# Side-chain replacements in an antibody against ferredoxin

The starting design is an antibody Fv directed at a Desulfobacteraceae ferredoxin, a protein that binds a 4Fe-4S cluster. All structures and binding outcomes here are computer predictions, not measurements.

Target: MIKHGKPVIDLSECVLCDICVELCPDVFIKNSSDYIEVSENVEQLLYDDHGNLINPSLLEDIKDAIKTCRGDCISWDEKTETKSV

Starting design: VH: DVQLQESGPSLVKPSQTLSLTCSVTGDVRRAALLSWIRKFPGNRLEYMGYVTNKDKTYYNPSLKSRISITRDTSKNQYYLDLNSVTTEDTATYYCANANLQYWGQGTLVTVSA VL: DIVLTQSPATLSVTPGNSVSLSCRASQSVGRFFHWYQQKSHESPRLLIKYAYMRDSGIPSRFRGRGRGTRFRLSINSVETEDFGMYFCQQTDEFPDTFGGGTKLEIK

Co-folded model of the target and the binder:
């Protein structure tokens, strides 16, 4: 079960198959160099100002992207109850 | 775009090792994960396994320890070795990228005495 | 391994008519399900990915649907270039597996 957090991508492990972009285009975005980035807005897409999940279908798409990534380049960065700085 | 091309012998004797090469040209980043697939007579497809540019491998359990997939990054080549072949291994062999969007032309390998 | 059962084995159709091909999985594969076309003497061609998404350059007459265990590929107004073999594939659980194929032939 995925807890509150956000996806992160290790580009050094990416196999450039574009599966994550196709599954979650609002989250996984190709840049001008054809590499994949995670949208800076991902937390705003998933959660409201109080930390409540507002987009469960997008979360499921992210889980699908993590599951299907054969480069194992996508992981979930869990959010702690108190942010570290 | 990426181009894939299989090469190797078209005839192999039973009990020998079938060895094939997949050569990659064009945008070689798109073959960072390289798969081998074969098509038997009668149109049955089998996913054999893959190797990544970090040498991570996954092999179909049906092939057990008979299969080895390796690579040579300096040549942009990937290799399939299938040990102890029988006539049941007669098939057209393809290499393909991670999501099977780009395929080689395929090479028929016949296993016969 | 997840078994994919395609039906029918052969489908005869007159060009201009529409057809639907079926594939059933032995367990749920979610949407990790794909369709390929293979014509004589050619490599397989990816048609539909993730149950419903056409690959680049695939004509809109090809449509996929389904989720879980039951999937269909529809071809509206079959053209002469569409005849050949069609294979389904699952990528939910390794090893990837393929269906036995449906031959689409001219009636």
């Amino acid at each position: 079960m995925i807890k509150h957090g956000k996806p992160v991508i290790d580009l050094s492990e990416c196999v450039l198959c574009d599966i994550c972009v196709e599954l979650c285009p609002d989250v996984f975005i190709k840049n001008s160099s054809d590499y994949i980035e995670v949208s800076e807005n991902v937390e705003q897409l998933l959660y409201d100002d109080h930390g409540n999940l507002i987009n469960p279908s997008l979360l499921e798409d992210i889980k699908d992207a993590i599951k299907t990534c054969r480069g194992d380049c996508i992981s979930w960065d869990e959010k702690t109850e108190t942010k570290s700085v | 775009d990426v181009q894939l091309q299989e090469s190797g012998p078209s005839l192999v004797k039973p009990s020998q090792t079938l060895s094939l090469t997949c050569s990659v040209t064009g945008d070689v980043r798109r073959a960072a994960l390289l798969s081998w697939i074969r098509k038997f007579p009668g149109n049955r497809l089998e996913y054999m396994g893959y190797v990544t540019n970090k040498d991570k491998t996954y092999y179909n359990p049906s092939l057990k320890s008979r299969i080895s997939i390796t690579r040579d990054t300096s040549k942009n080549q990937y290799y399939l070795d299938l040990n102890s072949v029988t006539t049941e291994d007669t098939a057209t062999y393809y290499c393909a990228n991670a999501n099977l969007q780009y395929w080689g032309q395929g090479t028929l390998v016949t296993v016969s005495a | 391994d997840i078994v994919l059962t395609q039906s029918p084995a052969t489908l005869s159709v007159t060009p201009g008519n529409s057809v639907s091909l079926s594939c059933r999985a032995s367990q749920s594969v979610g949407r990790f399900f794909h369709w390929y076309q293979q014509k004589s003497h050619e490599s397989p061609r990816l048609l539909i990915k993730y149950a419903y998404m056409r690959d680049s350059g695939i004509p809109s007459r090809f449509r996929g649907r389904g989720r879980g265990t039951r999937f269909r590929l529809s071809i509206n107004s079959v053209e002469t270039e569409d005849f050949g073999m069609y294979f389904c594939q699952q990528t939910d659980e390794f090893p990837d597996t393929f269906g036995g194929g449906t031959k689409l032939e001219i009636k």

Antibody residues are marked HC (heavy chain) or LC (light chain), numbered sequentially along each chain. Unmarked residues belong to the target.

The HC lies against the loop from C14 to D18, while the LC covers the helical residues I19, E22, L23, D64, K67 and T68. Both chains meet R70, through HC Y47, HC Y50 and LC D96 among others. Each mutant is built on and compared with the template, the best design so far.

## Mutant 1

Do A to G at HC position 32 and L to P at HC position 33 enhance predicted affinity over the template?

Prediction: No, it is comparable. In CDR-H1, glycine gives up most of alanine's contact with V15, while proline keeps leucine's contacts with V15 and R70 and adds G71. Small gains and losses may cancel. The template stays.

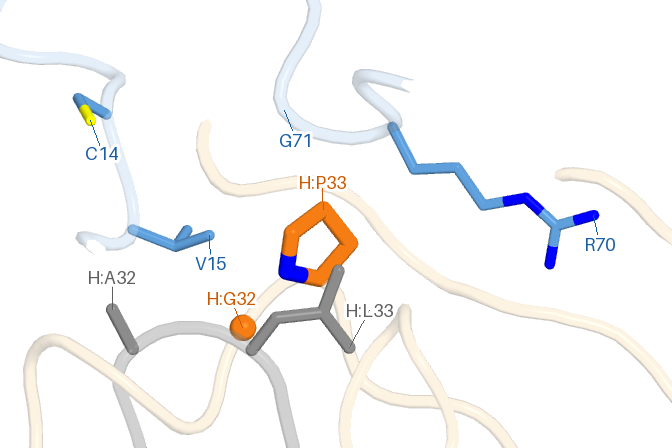
HC A32G and L33P near V15, R70 and G71, with old side chains gray, new ones orange and target residues blue. Dashes in these pictures mark polar contacts in a single prediction; a bond that most other predictions lack is treated as absent in the text.

## Mutant 2

Do N to G at HC position 99 and R to F at LC position 31 give the target a stronger predicted partner?

Prediction: No, a weaker one. In the template, HC N99 in CDR-H3 hydrogen-bonds to the C17 backbone, and LC R31 in CDR-L1 forms salt bridges with D61 and D64. Neither new side chain can do this, but the mutant has no reliable placement from which to read contacts. It is dropped.

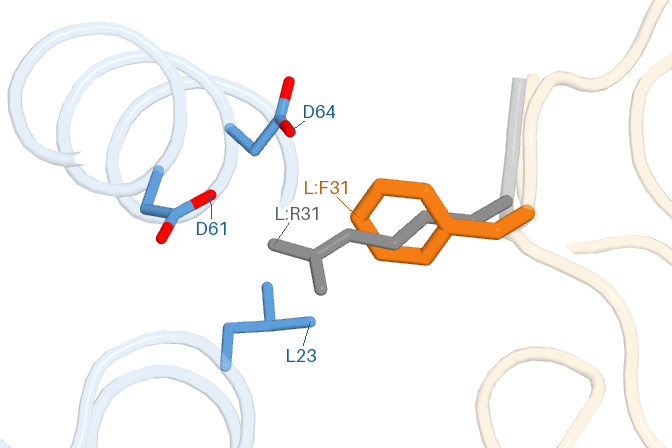
LC R31F near L23, D61 and D64.

## Mutant 3

Are F to Y at LC position 32 and Y to L at LC position 50 predicted to strengthen or weaken binding?

Prediction: Neither; it stays about the same. The CDR-L1 tyrosine retains contact with D64 and T68, adds a hydrogen bond to D64 and reaches K67. The CDR-L2 leucine keeps L23 but trades I19 for T68. The template is unchanged.

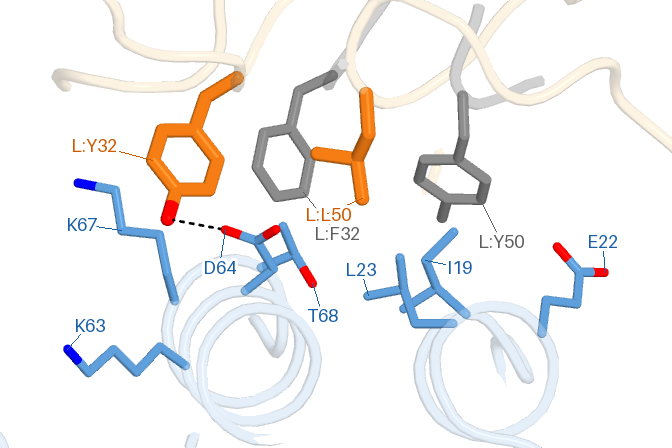
LC F32Y and Y50L near I19, L23, D64, K67 and T68.

## Mutant 4

Does the mutant with N to L at HC position 99 and R to D at LC position 31 show enhanced predicted affinity?

Prediction: No, it is greatly diminished, and the complex is too uncertain to interpret. Leucine cannot supply asparagine's hydrogen bond to C17, and aspartate could repel D61 and D64. As in mutant 2, the two effects cannot be separated. Both are discarded.

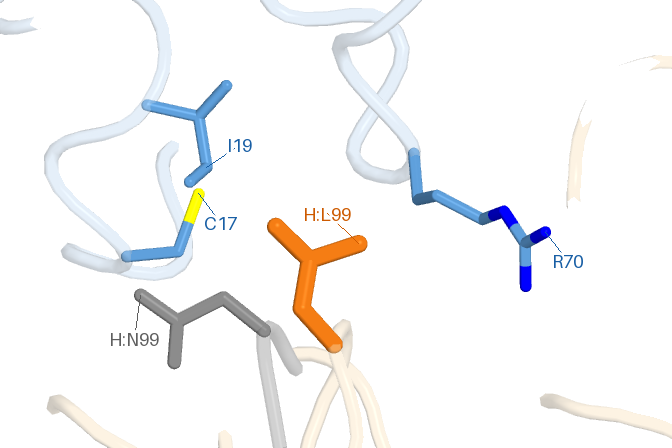
HC N99L near C17, I19 and R70.

## Mutant 5

Do N to Q at HC position 53 and T to F at LC position 91 make a stronger predicted partner?

Prediction: Yes, a stronger one. In CDR-H2, asparagine has no consistent contact, whereas the longer glutamine hydrogen-bonds to the backbone of E13 and C14. In CDR-L3, threonine only grazes R70, whereas phenylalanine rests against T68. Extra reach may help at either site. This mutant becomes the template.

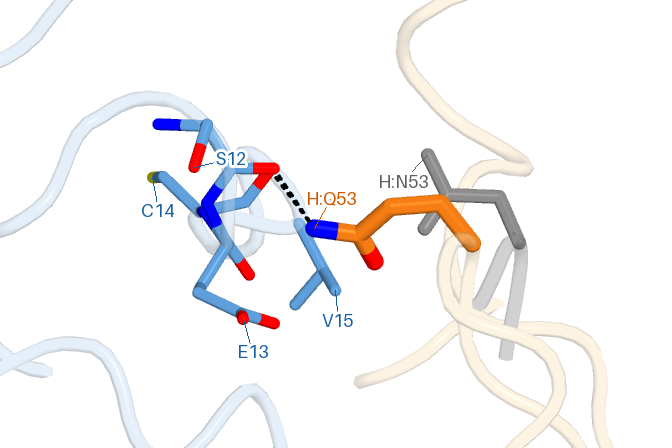
HC N53Q near S12, E13, C14 and V15.

## Mutant 6

Are A to R at HC position 32 and D to Y at LC position 92 predicted to strengthen or weaken binding?

Prediction: They weaken it. Arginine keeps the V15 contact and hydrogen-bonds to the C14 backbone. The CDR-L3 tyrosine lies against K67 but gives up aspartate's salt bridge to it. LC R31 and LC Y50 also lose L23, though the contacts single out no cause. The template stays.

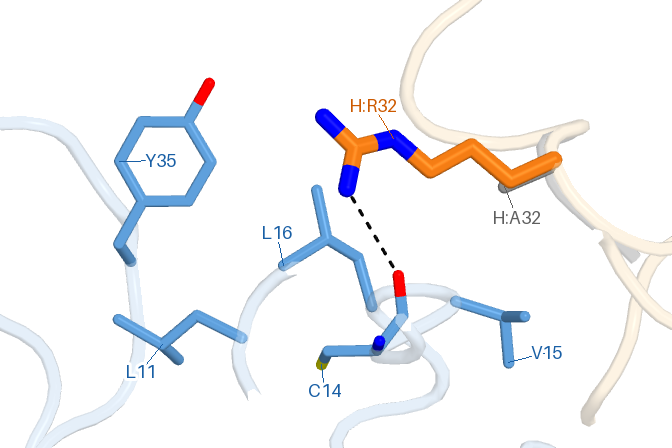
HC A32R near C14, V15 and L16.

## Mutant 7

Do F to H at LC position 32 and D to Y at LC position 92 enhance predicted affinity?

Prediction: Yes, it is enhanced. Histidine keeps phenylalanine's contacts with L23 and T68 but leaves D64. Tyrosine now hydrogen-bonds to D64 and lies against both D64 and K67. Unlike in mutant 6, it has a smaller neighbouring ring, which may give it room. The gain comes despite lost salt bridges from LC positions 31 and 92, and both replacements enter the template.

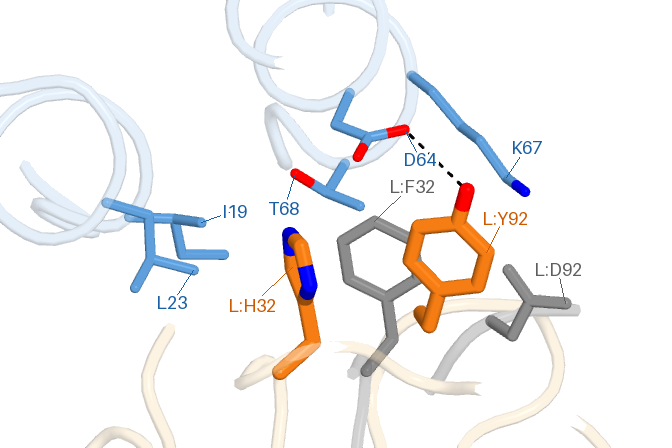
LC F32H and D92Y near L23, D64, K67 and T68.

## Mutant 8

Do A to R at HC position 32 and L to A at HC position 33 give the target a stronger predicted partner?

Prediction: Yes, a stronger one. Arginine extends contact from V15 to L16. Alanine keeps V15 but withdraws from R70, whose backbone gains a hydrogen bond from HC Y50. Removing bulk may let the loops settle closer, which could explain why arginine fares differently here than in mutant 6. This is the new template.

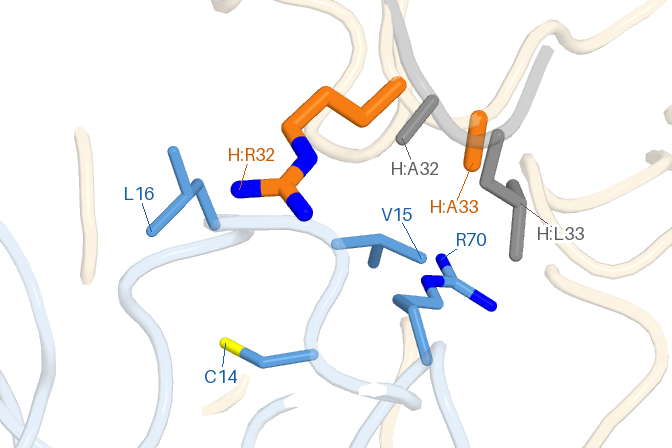
HC A32R and L33A near V15, L16 and R70.

## Mutant 9

Are R to W at HC position 29 and F to W at LC position 94 predicted to strengthen or weaken binding?

Prediction: Neither; it stays about the same. The CDR-H1 tryptophan leans on L16, which arginine only brushes. In CDR-L3, either ring just skims R70. Both sites seem peripheral, and the template stands.

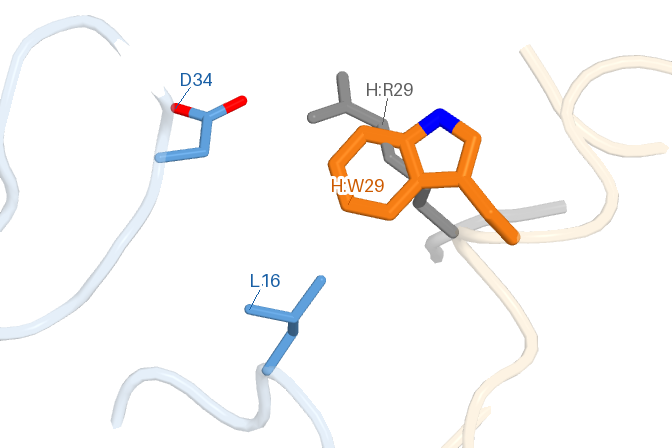
HC R29W near L16 and D34.

## Mutant 10

Do H to F at LC position 32 and Y to D at LC position 92 enhance predicted affinity?

Prediction: No, it is diminished. This reverses mutant 7. Phenylalanine touches the same residues as histidine does in this template. Aspartate regains its K67 salt bridge but forfeits tyrosine's hold on D64, and LC E93 loses its own bridge to K67. The template keeps histidine and tyrosine.

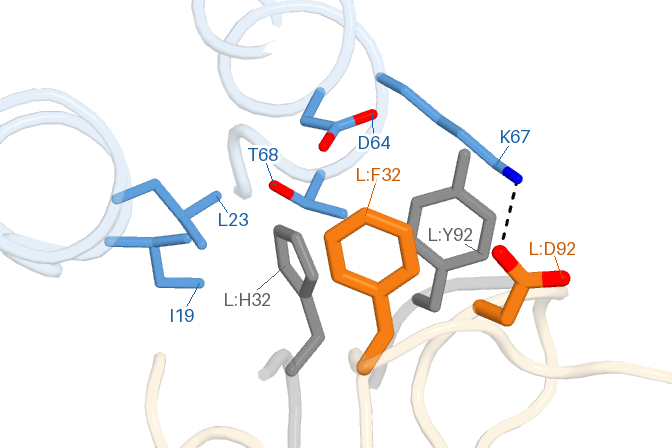
LC H32F and Y92D near L23, D64, K67 and T68.

## Mutant 11

Do Y to D at HC position 50 and F to D at LC position 94 make a stronger predicted partner?

Prediction: No, a much weaker one. The CDR-H2 tyrosine lies against R70 and hydrogen-bonds to its backbone, while the phenylalanine only skims it. Neither aspartate makes a lasting contact, and HC Y58 loses D72. Opposite charge near R70 apparently cannot substitute for fit. Neither replacement is kept.

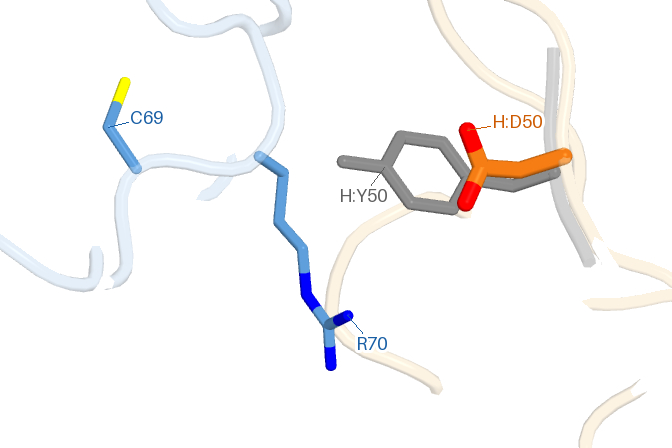
HC Y50D near C69 and R70.

## Mutant 12

Are R to Y at HC position 32 and Q to M at LC position 89 predicted to strengthen or weaken binding?

Prediction: Neither; it stays about the same. Tyrosine covers V15 and L16 as arginine does, suggesting that reach matters more here than charge. The CDR-L3 methionine loses only a faint contact with R70. The template stays.

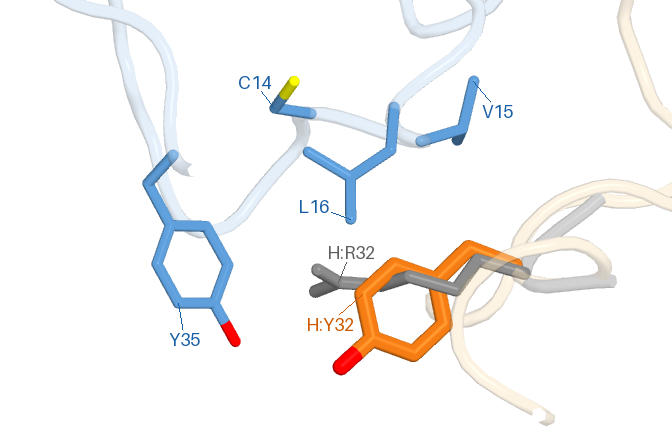
HC R32Y near C14, V15 and L16.

## Mutant 13

Do Y to F at HC position 50 and Y to L at LC position 50 enhance predicted affinity?

Prediction: No, it is greatly diminished. Phenylalanine still meets R70 but lacks the hydroxyl that bonds to its backbone. Leucine keeps E22 and L23 but loses I19. Since mutant 3 tolerates that leucine, the hydroxyl is the likelier cause, although the surroundings differ. Both tyrosines remain.

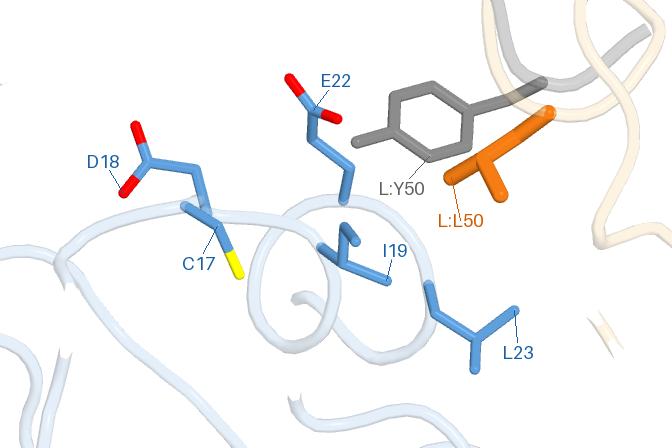
LC Y50L near I19, E22 and L23.

## Mutant 14

Do K to R at HC position 56 and Y to A at LC position 92 give the target a stronger predicted partner?

Prediction: No, a weaker one. The CDR-H2 arginine preserves lysine's salt bridge with E13. Alanine loses tyrosine's hydrogen bond and packing at D64 and scarcely reaches K67, which probably explains the decline. The template is retained.

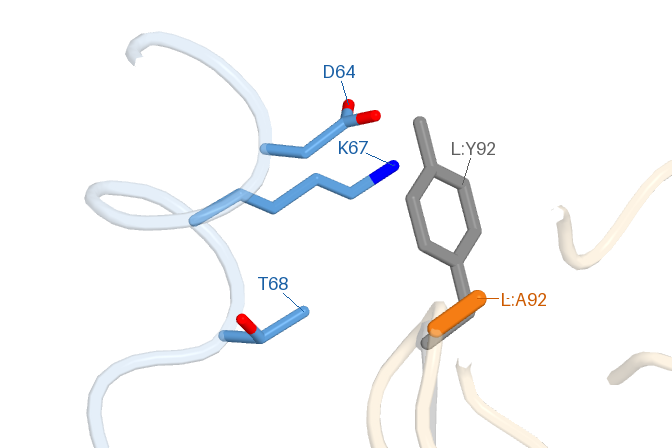
LC Y92A near D64, K67 and T68.

## Mutant 15

Are R to Y at HC position 32 and F to Q at LC position 91 predicted to strengthen or weaken binding?

Prediction: They weaken it. Tyrosine again covers V15 and L16, as in the neutral mutant 12. That points to glutamine, which contacts R70 and abandons the nonpolar I19 that phenylalanine covers in this template. The mutant is dropped.

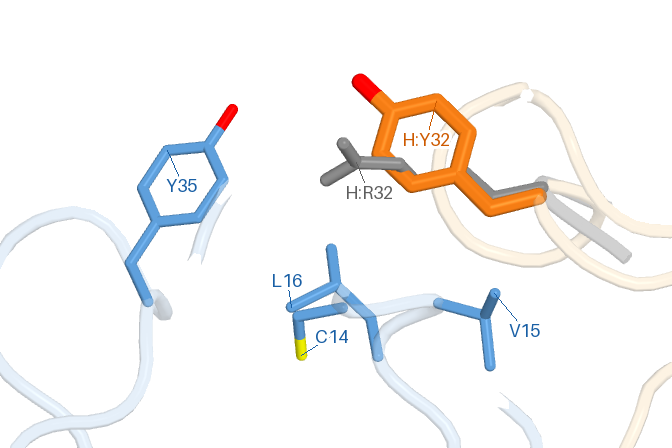
HC R32Y near V15, L16 and Y35.

## Mutant 16

Do R to S at HC position 32 and Y to V at HC position 50 enhance predicted affinity?

Prediction: No, it is greatly diminished. Serine keeps V15 but falls short of L16, and valine loses both of tyrosine's interactions with R70. Either may contribute, though the result echoes mutants 11 and 13, which also remove this tyrosine. The template stays.

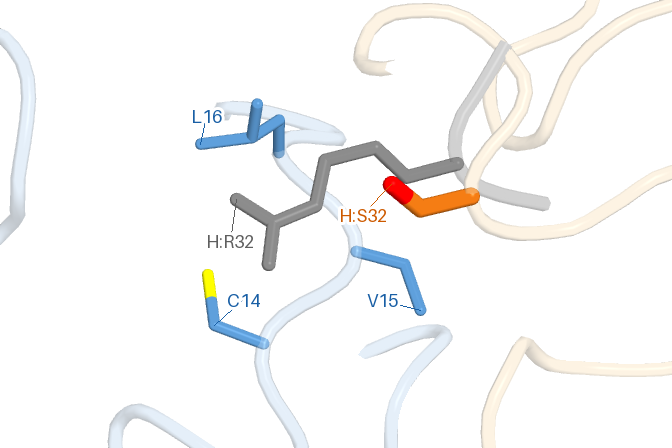
HC R32S near C14, V15 and L16.

## Mutant 17

Do Y to W at HC position 58 and M to L at LC position 53 make a stronger predicted partner?

Prediction: No, an equivalent one. The CDR-H2 tryptophan still rests on D72 without tyrosine's hydrogen bond, so that bond seems dispensable. In CDR-L2, leucine grazes E22 just as methionine does. Neither is carried forward.

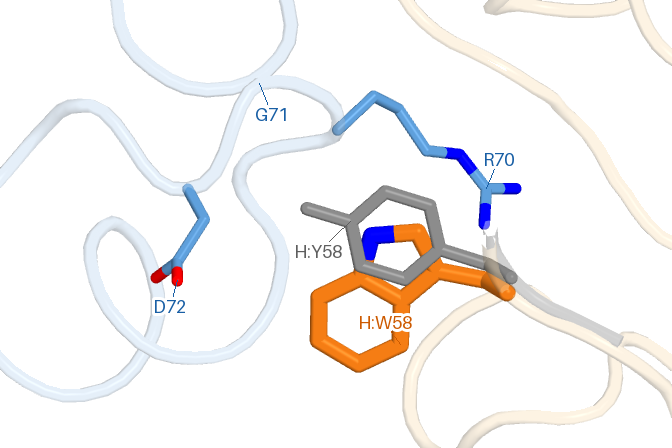
HC Y58W near R70, G71 and D72.

## Mutant 18

Are H to F at LC position 32 and R to L at LC position 54 predicted to strengthen or weaken binding?

Prediction: They weaken it. Either ring touches L23, D64 and T68, and LC position 54 in CDR-L2 has no consistent contact before or after. The replaced residues' own contacts do not explain the decline, though LC R31 and LC Y50 lose L23. Together with mutant 10, this hints that histidine fits better. The template stays.

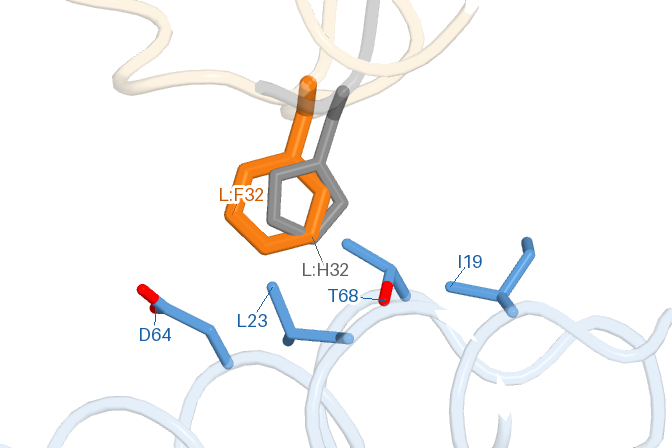
LC H32F near L23, D64 and T68.

## The best design and what the target wants

Mutant 8 is the best overall, with a confidently modelled interface and far better predicted binding than the start. It carries HC R32, A33 and Q53 and LC H32, F91 and Y92.

Final design: VH: DVQLQESGPSLVKPSQTLSLTCSVTGDVRRARALSWIRKFPGNRLEYMGYVTQKDKTYYNPSLKSRISITRDTSKNQYYLDLNSVTTEDTATYYCANANLQYWGQGTLVTVSA VL: DIVLTQSPATLSVTPGNSVSLSCRASQSVGRHFHWYQQKSHESPRLLIKYAYMRDSGIPSRFRGRGRGTRFRLSINSVETEDFGMYFCQQFYEFPDTFGGGTKLEIK

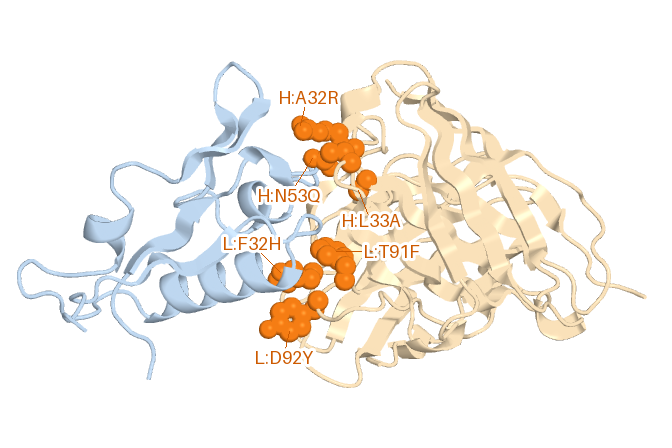
The final complex, with the target pale blue, the antibody pale orange and side chains that differ from the start as orange spheres.

Because replacements come in pairs, individual roles are inferences. The predictions most clearly favor tyrosine at HC position 50, with its ring against R70 and its hydroxyl bonded to the backbone. Along the loop from S12 to C17, they favor the amides HC Q53 and HC N99 for backbone hydrogen bonds. They also favor a large side chain at HC position 32 over V15 and L16, beside a small one at HC position 33.

On the helices, the predictions favor rings: LC F91 on I19, LC H32 against L23 and T68, and LC Y92 across D64 and K67. Salt bridges from HC K56 to E13, LC E93 to K67 and LC D96 to R70 complete the modelled interface.

The predictions disfavor removing HC Y50, replacing HC N99 and LC R31 together, and trading well-seated rings for small or acidic side chains, even beside a positive target residue.